Mutational analysis of a minibinder against a DUF6690 protein

The target was a DUF6690 domain-containing protein from Planctomycetota, possibly a single domain of it: MRRWPRVSTGMPHPQLQGYRVSLVSGTNLGDVAGSLTYFFNARQQVQRITLRGTTGDPGALASLLASRFHFVRRLTNDPGLVCYESVDSHNRTNGTLKIRTAHTIDASRPYTRFEVDLVIDRPEW

The starting design was a 65-residue minibinder: MEVLILIIKKGLNEESIKKKFKKIFGLEVVKIKEISPKNAFIVFKLSKLTKKDIEKIHKKFKKEN

Predicted complex (target, then binder):
Amino acid sequence: MRRWPRVSTGMPHPQLQGYRVSLVSGTNLGDVAGSLTYFFNARQQVQRITLRGTTGDPGALASLLASRFHFVRRLTNDPGLVCYESVDSHNRTNGTLKIRTAHTIDASRPYTRFEVDLVIDRPEW
Amino acid sequence: MEVLILIIKKGLNEESIKKKFKKIFGLEVVKIKEISPKNAFIVFKLSKLTKKDIEKIHKKFKKEN
Repeated sequence: MRRWPRVSTGMPHPQLQGYRVSLVSGTNLGDVAGSLTYFFNARQQVQRITLRGTTGDPGALASLLASRFHFVRRLTNDPGLVCYESVDSHNRTNGTLKIRTAHTIDASRPYTRFEVDLVIDRPEW
Repeated sequence: MEVLILIIKKGLNEESIKKKFKKIFGLEVVKIKEISPKNAFIVFKLSKLTKKDIEKIHKKFKKEN
């Protein structure tokens, strides 16, 4: 029995090392709980940053990415999914943010209403 | 490349965070986005941020919790 789906086992950067930081949600809607992971190239430089977790209000994160990382909203076929994408000056994708309403949200748990999946890539040179 | 980190700021104001990054790590903070009273995203511009730099940053802010 595999531990994860075969699609998720595809590694576009097999030489990248990971350093994961666990995030614990506090008592505020804007807090993010989950994992913030840095991936490093062979020169020990940051190549990719990922954030996977839950939040009660992704607004501050989305606003920061739109204003500083130039993330732009993209259309989706899924009404429960909001997707943002960032491209570099060569029209190559260098970031994605996916915000999904959590499938099993309980109204008494407002801090986990949204699932977030953020990837920020450094362009390959 | 701008780099995004999340820290537990625990009562530190923006000026104190900027001073710590510059003094301890030699990093110039570009933007601080408070997401709650306890937590903030920090954006800084560094073309060659290393694994050791990231480890030191998170170790420093974890110890202050």

The site comprised target strands bearing Y19, Y38, F40 and I49, a helical stretch from A60 to F69, and loops including N28 to V32. The binder faced it with three strands and its second helix. All structures and binding effects came from computation rather than measurement. Each mutant was compared with the reference, the best design up to that point.

As a result of V43K+S47V+L49A, much of the predicted affinity was lost. Binder V43, on the third strand, had rested against target L64 and F69, while loop residues 47 and 49 made little contact. No reliable pose emerged, and the mutant was dropped. A charged lysine plausibly suited that hydrophobic patch poorly.

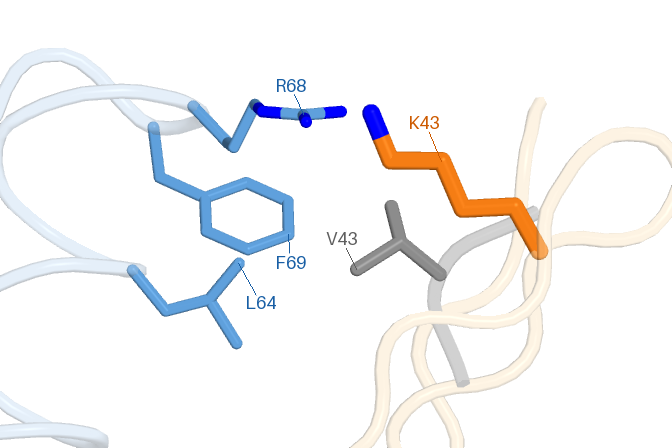
V43K beside target L64, R68 and F69, with the old side chain gray, the new one orange and target residues blue. Here and below, any dashes link polar atoms that lie close in one sampled model; the discussion ignores those that don't recur across predictions.

With L6M+N39Q, the modelled complex was more stable, and this became the reference. On the first strand, M6 gave up the contact L6 had made with target L23. On the third, N39 had hydrogen-bonded to target D31; the longer glutamine lay against D31 and bonded to the backbone of target V24 and V32. That extra reach may have explained the gain.

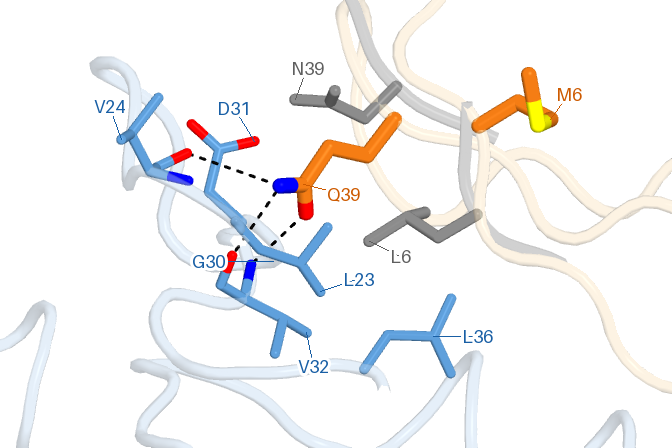
N39Q and L6M with target L23, V24, D31 and V32.

The binder was next altered by K33T+Q39H. Its predicted grip was thereby loosened, and the reference stood. Histidine still touched target D31 but lacked glutamine's backbone hydrogen bonds. The shorter T33, on the second strand, kept target L64 but lost A60, and binder V43 left L64. Either mutation could have been responsible.

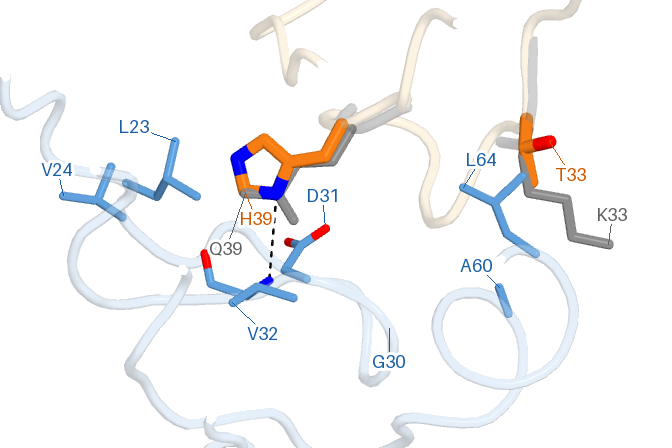
Q39H and K33T with target V24, D31, V32, A60 and L64.

When V30D+F41I+E55I+K60Q was made, computed recognition improved, and all four mutations were kept. Binder V30 had only grazed target R68, whereas aspartate formed a salt bridge with it. I41 retained target L61 and L64 but not L51, and binder L4 gained target I49. In the second helix, I55 replaced a charge with a nonpolar surface against target Y19, while Q60 made no lasting contact. The individual contributions could not be separated.

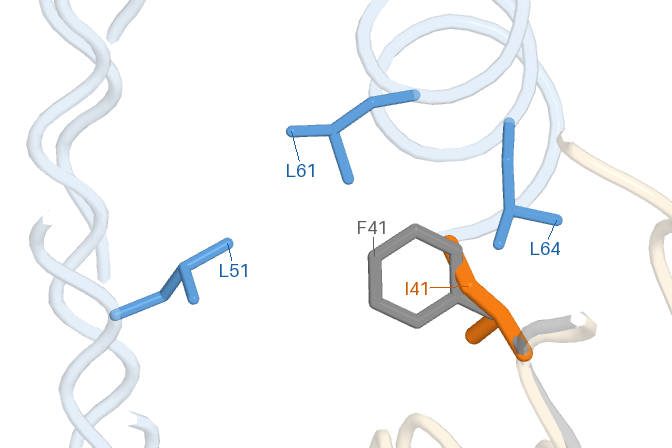
F41I with target L51, L61 and L64.

It appeared that L4E+S36D+K51I+I55E left predicted affinity far lower, with no dependable pose, so it was discarded. Binder L4 had lain against target Y38 and I49, where a carboxylate would probably be costly to bury. S36 had hydrogen-bonded to target D31, which an aspartate might repel. The mutant also replaced K51, against target F40, and I55, against target Y19.

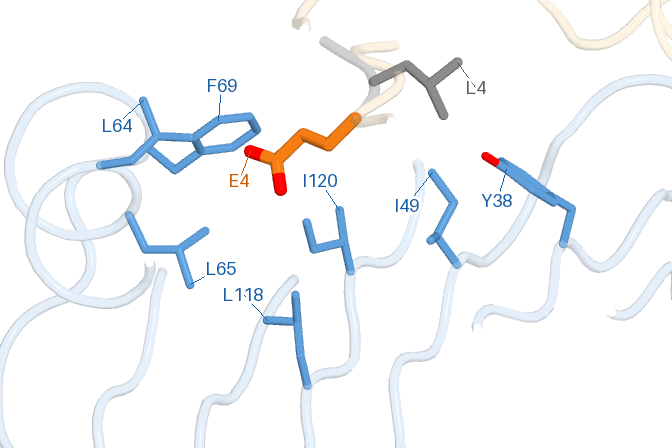
L4E, laid onto the earlier design's pose, with target Y38, I49, L65 and F69.

As a result of L4E+I35D+V43N+I55E, predicted affinity again fell steeply, and the reference was retained. No pose could be trusted. Each mutation put a polar or charged group where an aliphatic one had met the target: L4 at Y38 and I49, I35 at A60, V43 at L64 and F69, and I55 at Y19. Lost hydrophobic packing was the likely cause.

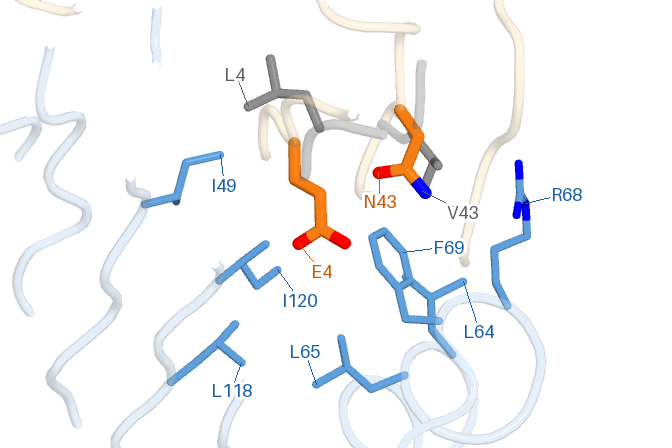
L4E and V43N, laid onto the earlier design's pose, with target I49, L64 and F69.

With V3Y+M6Q+I41M, the modelled complex was much less stable and was set aside. Binder Y3 reached target V46, where valine had made no steady contact, and Q6 lay on target L23 instead of Y38. M41 held target L64 but lost L61, and binder L4 lost target I49. These modest shifts did not clearly explain so large a decline.

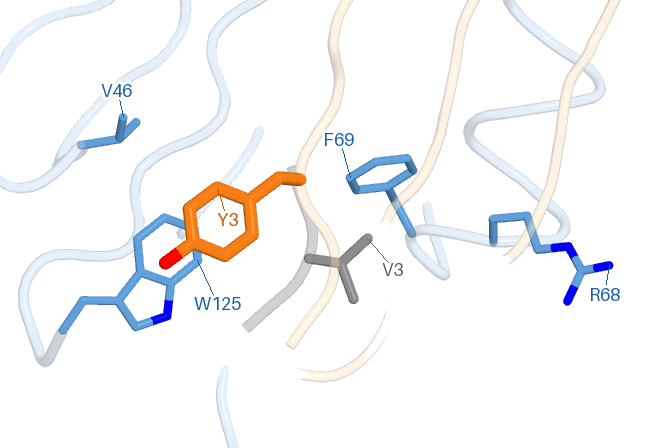
V3Y with target V46, R68 and F69.

The reference was then altered by K33S+I41F+S47Y+I54K. Its predicted grip was greatly loosened, no credible pose remained, and the mutant was rejected. Binder I54, in the second helix, had nestled among target Y19, Y38, F40 and V46, an unpromising place for a charge. Serine probably could not span target A60 and L64 as K33 had. F41 restored the starting residue, and S47 had merely brushed target R122.

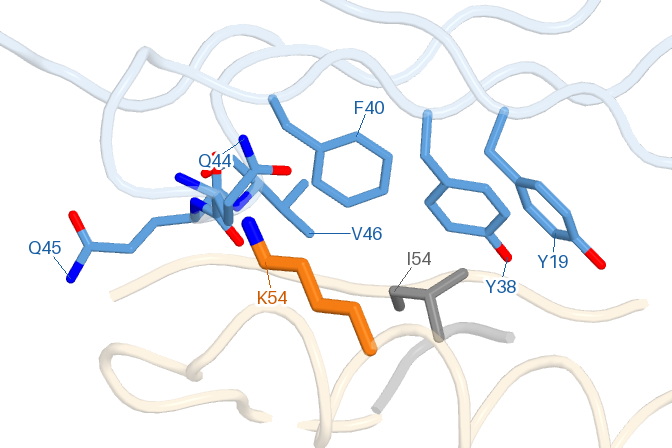
I54K, laid onto the earlier design's pose, with target Y19, Y38, F40 and V46.

When K31E+I35L+K62E was introduced, computed recognition improved, giving a new reference. On the second strand, E31 kept lysine's contact with target L64 and added a salt bridge to R68, replacing a like charge with an opposite one. L35 extended from target A60 to L61, while E62 only skimmed target V21. Binder S36 gained target N28 but stopped packing against D31, and V43 lost target F69. Charge pairing and fuller packing may both have helped.

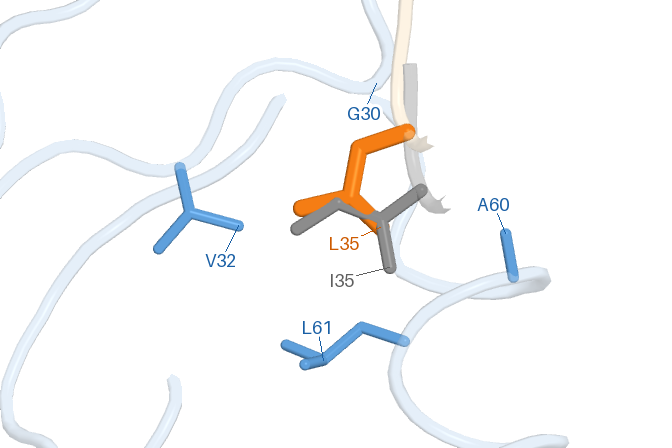
I35L with target G30, V32, A60 and L61.

It seemed that V3Y+L4V+V29P left predicted affinity higher, and all three mutations were carried forward. Binder V3 had by now come to touch target F69; tyrosine kept that contact and both packed against and hydrogen-bonded to R68. The smaller V4 retained target I49 but released Y38 and V46, and loop residue P29 made no steady contact. Binder D30 exchanged its salt bridge with target R68 for a backbone hydrogen bond. Y3 had lain differently in the V3Y+M6Q+I41M mutant, so its value probably depended on its neighbours.

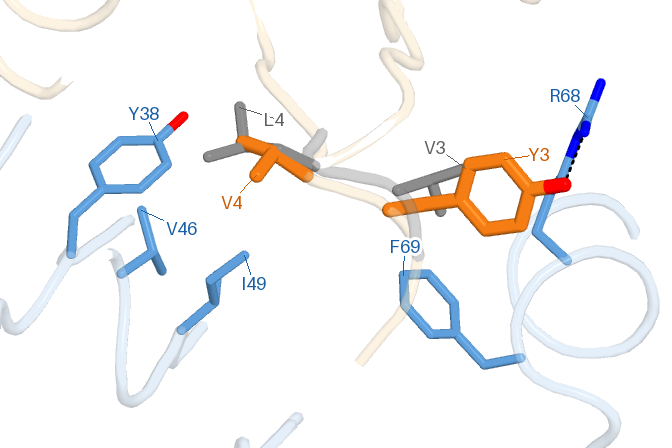
L4V and V3Y with target Y38, V46, I49, R68 and F69.

As a result of M6L+F21I, predicted affinity was neither appreciably gained nor lost, and the reference stayed. Leucine, like methionine, only grazed target L36 and Y38, and residue 21, in the first helix, lay outside the interface. Binder V4 picked up target Y38 without evident benefit.

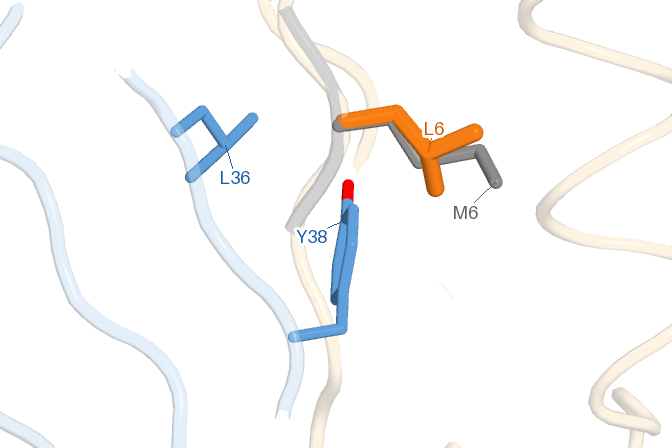
M6L with target L36 and Y38.

With M6L+K59E, the modelled complex was about as stable as before, and neither mutation was kept. Binder residue 6 remained marginal, and residue 59 scarcely met target Y19 with either charge, which may explain the indifference. Binder I54 regained target Y19.

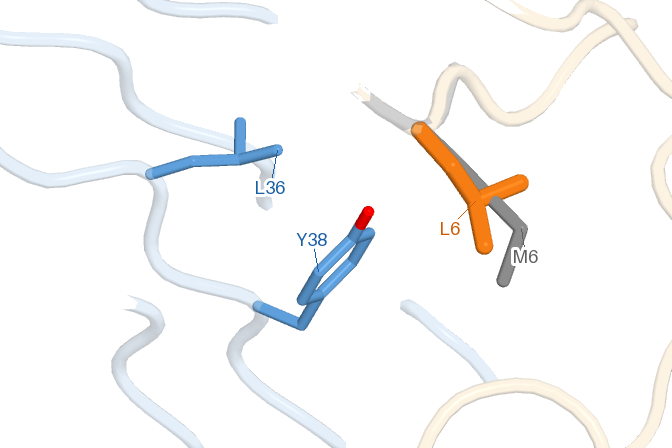
M6L beside target L36 and Y38.

The binder was altered by E15K+D30V+K59E. Its predicted grip was kept much as it was, so the reference remained. Residue 15 made no steady contact, residue 59 stayed peripheral, and V30 lost the backbone bond to target R68. Binder V4 and I54 gained target Y38 and Y19, respectively. With E31 and Y3 engaging the arginine, D30 may have become dispensable.

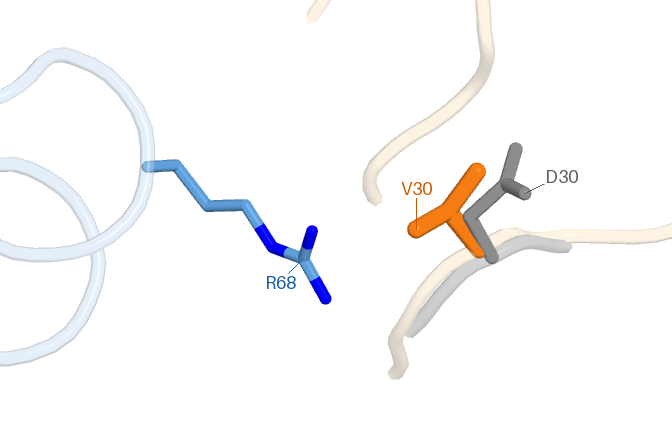
D30V with target R68.

When Y3M+M6I+I54R+K59D was made, computed recognition deteriorated sharply, no reliable pose was found, and the mutant was dropped. Methionine could not supply the hydroxyl of binder Y3, which had hydrogen-bonded to target R68. Arginine put a charge where I54 had met target Y38 and F40, echoing I54K. These seemed likelier causes than the peripheral mutations at 6 and 59.

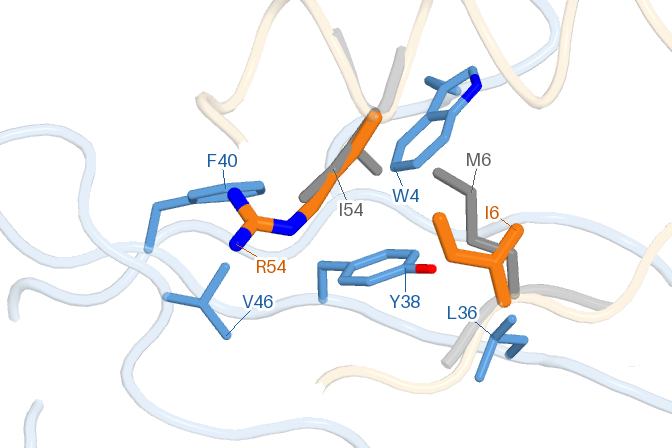
I54R and M6I with target L36, Y38, F40 and V46.

It appeared that M6L+K56R left predicted affinity roughly where it was, and it was not adopted. Binder L6 again only skimmed target L36 and Y38, and neither basic residue at 56 engaged the target steadily.

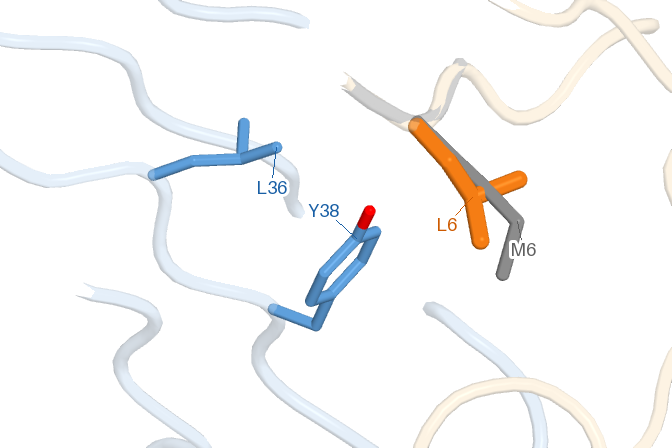
M6L near target L36 and Y38.

As a result of M6L+D30V, predicted affinity was essentially unchanged, and the reference was kept. Binder L6 stayed marginal, V30 lost the backbone bond to target R68, Q39 left target D31, and I54 gained target Y19. This again suggested that aspartate at 30 was no longer essential.

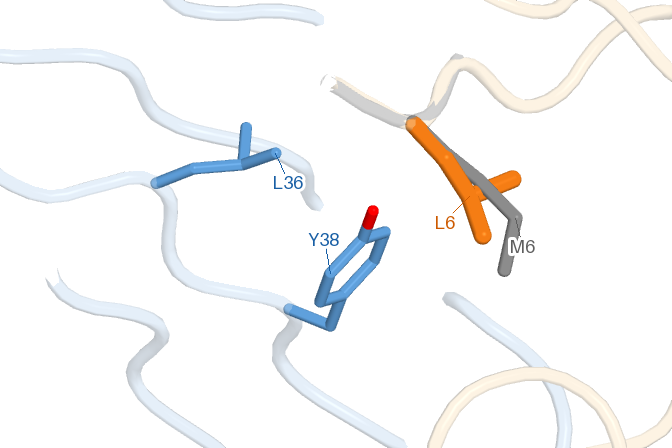
M6L alongside target L36 and Y38.

The best design was therefore the reference established by V3Y+L4V+V29P, which also carried L6M, V30D, K31E, I35L, N39Q, F41I, E55I, K60Q and K62E. It had a confidently modelled interface and was predicted to bind far better than the starting design: MEYVIMIIKKGLNEESIKKKFKKIFGLEPDEIKELSPKQAIIVFKLSKLTKKDIIKIHKQFEKEN

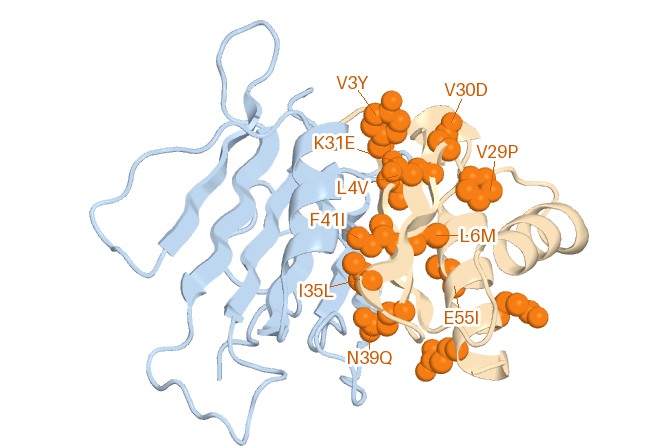
The final complex, with the target pale blue, the binder pale orange and side chains differing from the start as orange spheres.

Overall, the predictions favored a hydrophobic interface with polar partners at its edges, although mutations were always tested in groups. Aliphatic side chains suited binder position 4 against target I49, positions 35, 41 and 43 against the target helix from A60 to L64, and positions 54 and 55 against target Y38, F40 and Y19. Target R68 was well served by glutamate at 31 and, in the final setting, tyrosine at 3. The target loop around D31 favored glutamine at 39, with serine retained at 36 and a long side chain at 33 nearby on the helix. Positions 15, 21, 56 and 59 appeared tolerant, as did methionine or leucine at 6. The clearest thing to avoid was charge on the hydrophobic face: every mutant placing one at binder position 4, 35, 43 or 54 was predicted to bind far worse.